Target, a MucBP domain-containing protein from Lactobacillales: VGLPYESEPKEIPGWYVPETPSNAHGIFSEDPQEVLYVYDRSDAAPVTVKYEDTKGNQLSEPTILSGKVGLPYESEPKEIPGWYVPKTPSNARGIFGKEAQEVVYVYDRSDAAPVTVKYEDTKGNQLSEPTIL

Starting design, an 85-residue minibinder: QPPEQSYVDLGERIREAYERNPPQSDEEAYRIANEVAREYFAAMGYPSDITVQFSDEAIEDMAAVMPPEEGELFRRAQRRFRRRQ

The site centers on the target's T63–S66 strand, flanked by loops carrying D43–P46, E61–P62 and G67–K68. The binder lays its strand, T51–F54, alongside and pairs backbone to backbone. All structures and outcomes here are computed predictions, untested by experiment. Each design applies swaps to the incumbent, the best design so far. Swaps are always in the binder, and the residues they touch are the target's.

Design 1 combines Y7V, F54S, S55R and D61Q. Y7 lies against D43 and S66–K68, F54 and S55 contact S66, and D61 forms a salt bridge with K68. Computationally, this binder compares very unfavorably with the starting design. It has no reliable placement, so the four swaps cannot be judged separately.

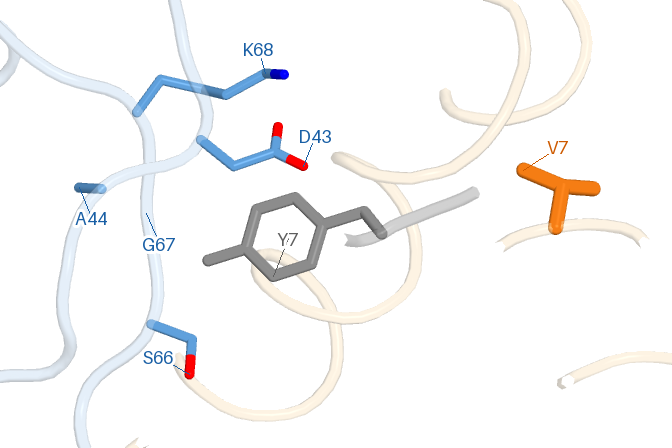
Y7V overlaid on the earlier pose near D43 and S66–K68, with the old side chain gray, the new one orange and target residues blue. The close-ups each come from a single predicted structure, whose polar contacts are dashed; the text follows the consensus of the predictions, so the two can differ.

Design 2 makes Y7L alone. The tyrosine, on the first helix, hydrogen-bonds to D43 through its backbone, bonds to the G67 backbone and rests against D43 and S66–K68. Predicted engagement intensifies greatly, and this becomes the incumbent. L7 keeps only the D43 contacts. Q5 gains a hydrogen bond to S66, while the E4–K98 salt bridge, the V52–I64 contact and one S55–S66 bond disappear. Leucine may fit more comfortably than the bulky ring, though the contacts do not explain so large a gain.

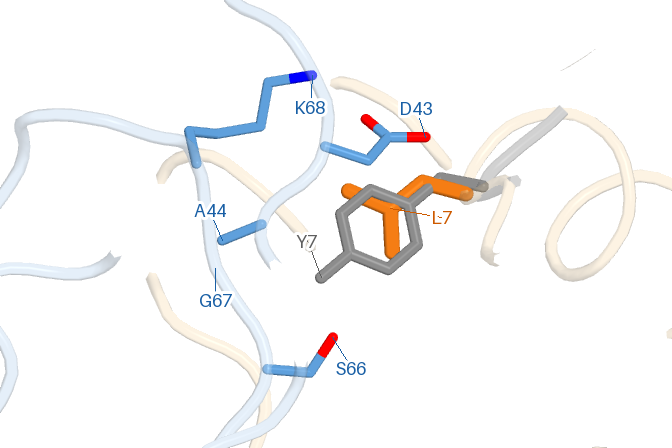
Y7L beside target D43, A44 and S66–K68.

Design 3 makes S6V, at a loop serine that only grazes D43. The modeled complex is strongly destabilized. V6 adds a backbone hydrogen bond to D43, while Q5 loses its bonds to A44 and S66. The branched side chain may shift this loop, but the size of the drop is unexplained.

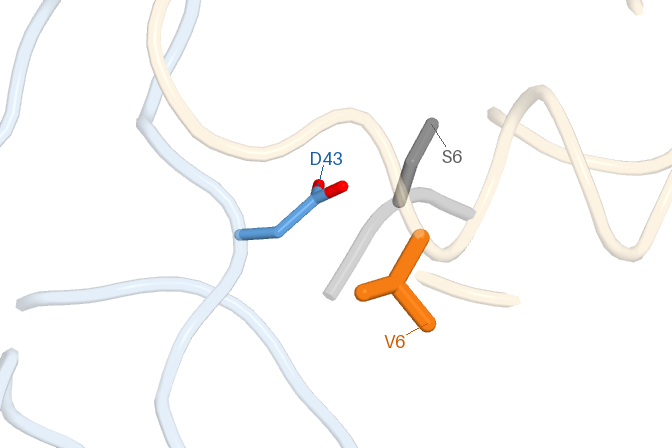
S6V beside target D43.

Design 4 pairs T51D and Q53E in the binder's strand. T51 makes backbone bonds with P62 and I64. Q53 makes them with I64 and S66, and lies across T63 and L65. Predicted engagement fades sharply, leaving no dependable pose. Two new negative charges may be poorly suited to a partly nonpolar strand with target E61 nearby.

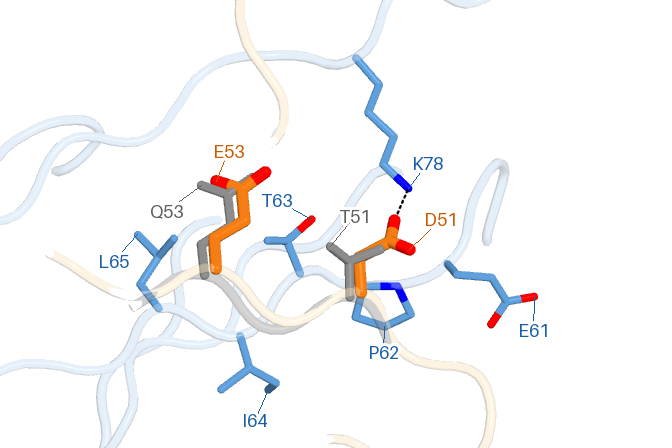
T51D and Q53E with target E61–L65 and K78.

Design 5 carries Q5L, F41H, D49S and F54Y. Q5 bonds to A44 and S66, F41 on the second helix covers P46 and I64, D49 brushes E61, and F54 rests on S66. This binder is predicted to bind far worse than the incumbent, and its position is uncertain. Histidine may be too polar for the P46–I64 patch, but any of the swaps could be responsible.

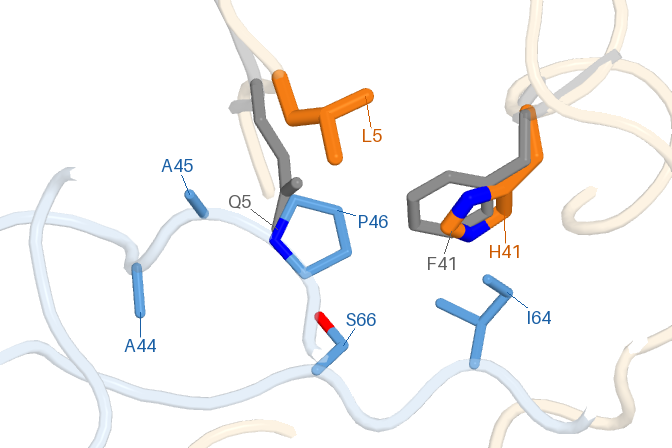
Q5L and F41H overlaid on the earlier pose, near target A44–P46, I64 and S66.

Design 6 combines Q5M, D49R, T51I and Q53F. These replace the glutamine bonded to A44 and S66, the aspartate near E61, and both residues that pair with P62, I64 and S66. The prediction is that binding weakens greatly, with no trustworthy arrangement. Arginine near E61 and nonpolar groups along the strand are chemically plausible, but they do not help in this combination.

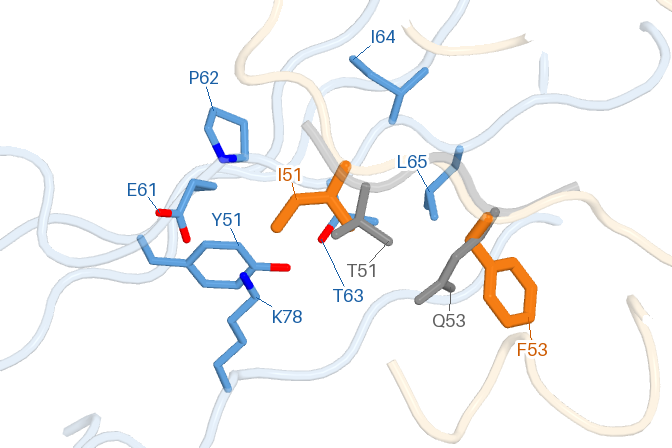
T51I and Q53F overlaid on the earlier pose, along target E61–L65.

Design 7 makes Q5E, L7P, F41W and D49A, at residues touching A44 and S66, D43, P46 and I64, and E61, respectively. Computed binding falls far short of the incumbent's, and the binder has no clear position. Proline lacks an amide hydrogen and could disturb the backbone contact with D43, though it is not tested alone.

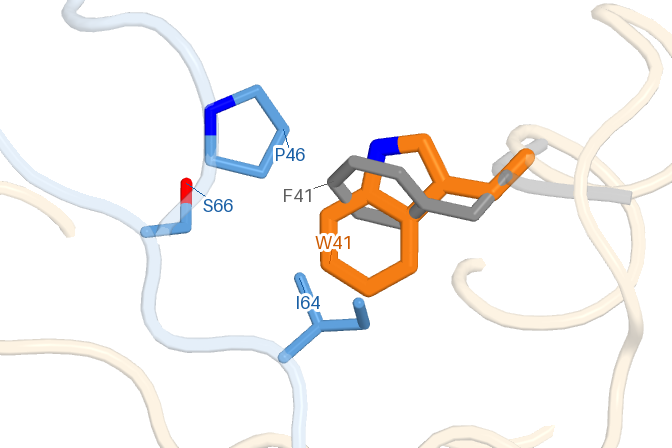
F41W overlaid on the earlier pose, by target P46, I64 and S66.

Design 8 carries Q5I, L7I, T51Y and D61F. Q5 and L7 meet the D43–A44 loop, T51 pairs with P62 and I64, and D61 bridges to K68 while sitting near the like-charged D40 and D43. Modeled engagement wanes drastically, with no settled pose. A phenyl ring may be out of place among those charges, but the cause is unresolved.

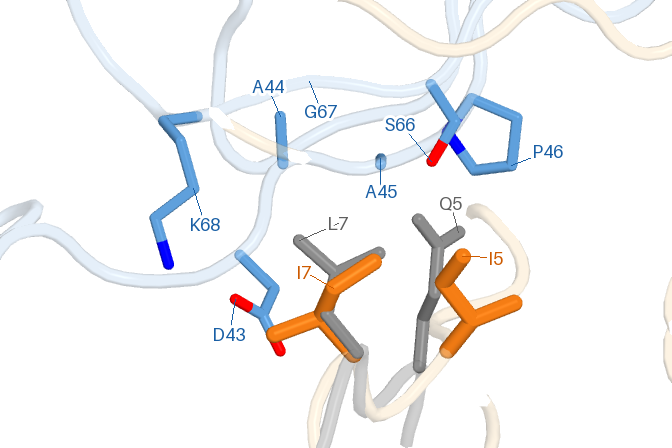
Q5I and L7I overlaid on the earlier pose, near target D43–P46 and S66–K68.

Design 9 combines Q5W, Q53V, F54Y and E57W. Q5 bonds to A44 and S66, Q53 and F54 line the target strand, and E57 on the third helix leans on L71. The predicted complex is heavily destabilized and its geometry is unreliable. Two tryptophans add considerable bulk, which might crowd the interface.

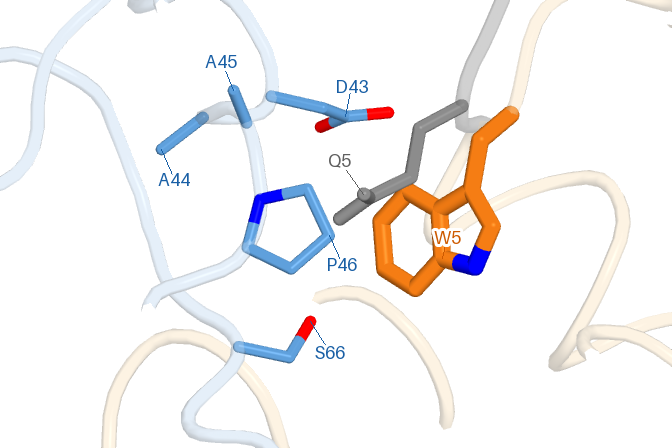
Q5W overlaid on the earlier pose, near target D43–P46 and S66.

Design 10 pairs N34Q and I50T. N34, on the second helix, has no lasting target contact, and I50, just before the strand, touches I64. Engagement is predicted to intensify, and both swaps pass into the new incumbent. Q34 stays off the target, while T50 reaches P62 as well as I64. V52 regains I64, Y46 trades I64 for A100, and Q5 loses its bonds to A44 and S66. The smaller threonine may let the loop settle against the target, although an indirect effect of Q34 remains possible.

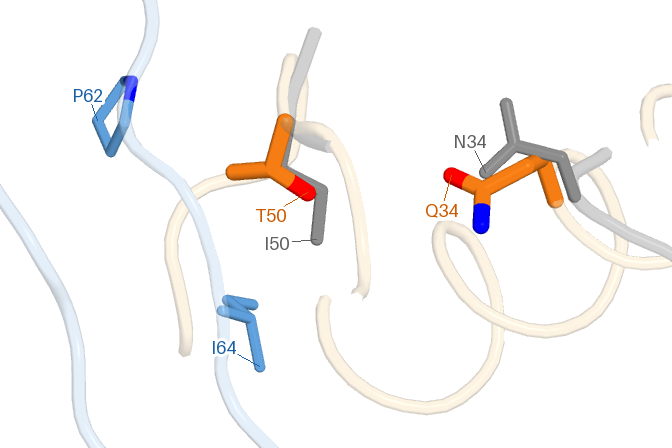
I50T and N34Q, with target P62 and I64.

Design 11 makes S6H, V8R, T51I and Q53N. S6 and V8 skim D43, while T51 and Q53 pair with P62, I64 and S66. The model has this variant binding much worse than the incumbent and cannot place it reliably. Asparagine generally favors strands less than glutamine does, which may contribute.

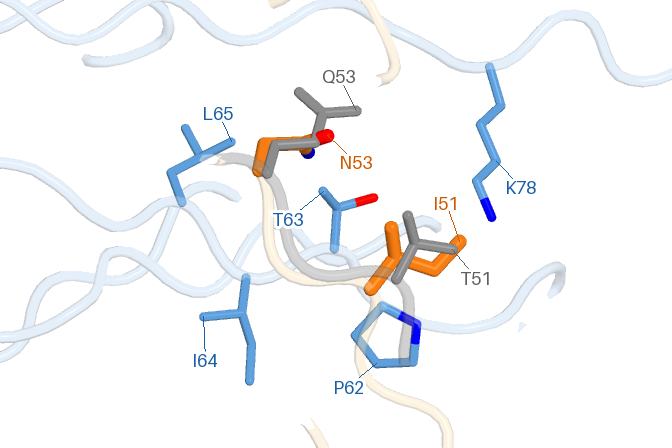
T51I and Q53N overlaid on the earlier pose, along target P62–L65.

Design 12 combines Q5V, D26L, D49N and D61S. Q5 now lies on A45 and P46, and D26 has no steady contact. D49 sits against E61, and D61 bridges to K68 near D40 and D43. The calculation suggests that binding strengthens, and all four swaps are carried forward. V5 only brushes D43–P46, L26 stays off the target, N49 grazes E61 and P62, and S61 hydrogen-bonds to K68. The E4–K98 salt bridge returns, and E57 reaches K68. Relief of charge repulsion at 49 and 61 is a plausible reason. No swap is isolated, however, and neutral residues at these positions also appear in designs that fare badly.

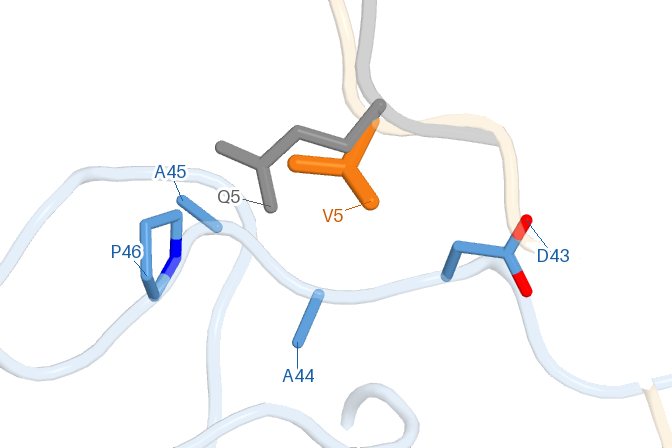
Q5V beside target D43–P46.

Design 13 carries E4M, L7I, F41W and R83W. E4 and R83 form salt bridges with K98 and E76, L7 contacts D43, and F41 covers P46 and I64. Computationally, it compares very poorly with the incumbent and has no convincing pose. Removing both charge pairs may be costly, though the swaps at 7 and 41 could matter as much.

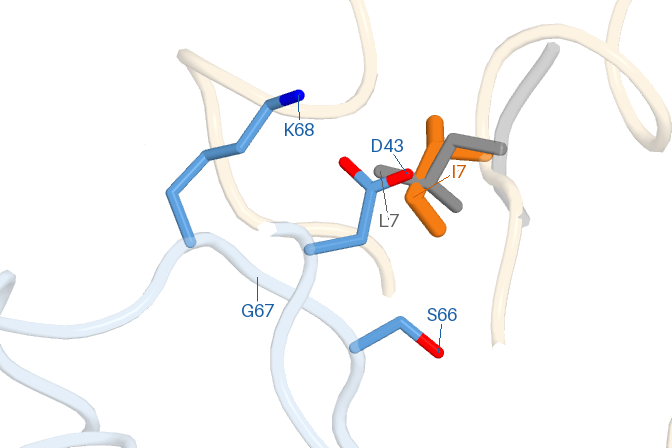
L7I with target D43 and S66–K68.

Design 14 makes V8I, F54D, S55K and R83Y. V8 lightly touches D43, F54 rests on S66, S55 pairs with the S66 backbone, and R83 bridges to E76. Predicted engagement wanes steeply, and the placement is doubtful. Aspartate is a poor strand former and tyrosine cannot make the salt bridge, so either might contribute.

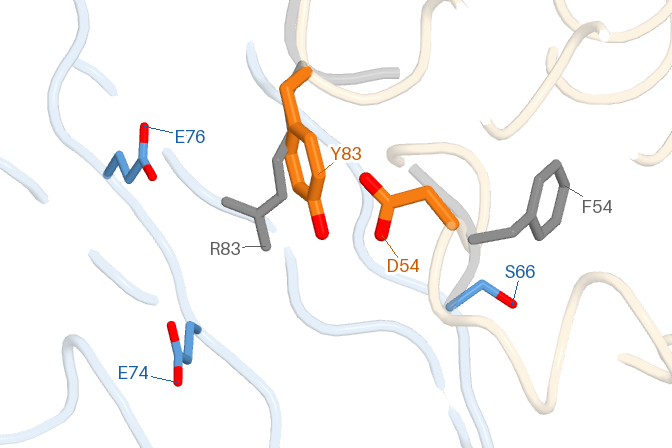
F54D and R83Y overlaid on the earlier pose, with target S66, E74 and E76.

Design 15 pairs L7A and E57R. L7 contacts D43, and E57 lies against K68 and L71. When these are modeled, the complex is severely destabilized and no firm pose emerges. Alanine gives up most of leucine's surface, and arginine puts a positive charge beside K68. Either could account for the loss.

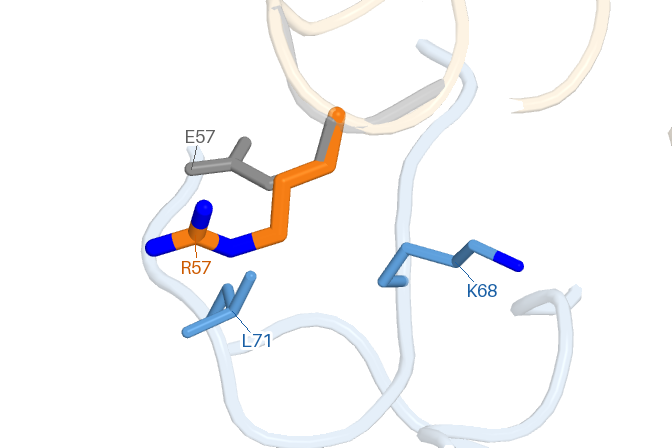
E57R overlaid on the earlier pose, by target K68 and L71.

Design 16 makes Q53M alone. The glutamine lies across T63 and L65, and its backbone pairs with I64 and S66. Engagement likely remains steady, according to the model, and the incumbent keeps Q53. M53 makes the same contacts, suggesting that a long, unbranched, uncharged side chain serves here with or without the amide.

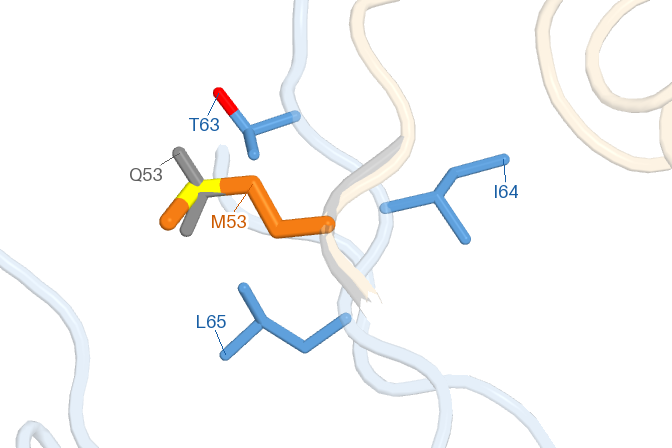
Q53M beside target T63–L65.

The best overall is design 12, predicted to bind far better than the start and with a confidently modeled interface. It carries Q5V, Y7L, D26L, N34Q, D49N, I50T and D61S.

Final sequence: QPPEVSLVDLGERIREAYERNPPQSLEEAYRIAQEVAREYFAAMGYPSNTTVQFSDEAIESMAAVMPPEEGELFRRAQRRFRRRQ

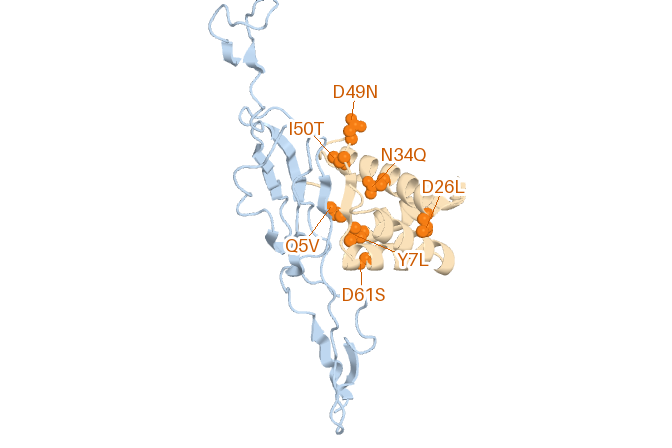
The final complex, with the target pale blue, the binder pale orange and side chains that differ from the start as orange spheres.

The predictions favor a binder whose residues 51, 53 and 55 pair backbone to backbone with target P62, I64 and S66, with glutamine or methionine at 53. Around that strand, the best design places F41, Y46, P47, T50 and V52 over the largely nonpolar surface of P46, P62 and I64, and F54 on S66. Leucine at 7, beside D43, is the one gain traced to a single swap.

On evidence from combined swaps, the predictions also favor neutral polar residues at 49 and 61, near the target's acidic groups. The best design keeps E4 by K98, E57 by K68 and R83 by E76. Valine at 6 is disfavored even alone. Acidic residues in the strand, added tryptophans and replacements for L7 are best treated with caution, although they appear only in combinations, so their individual costs are unknown.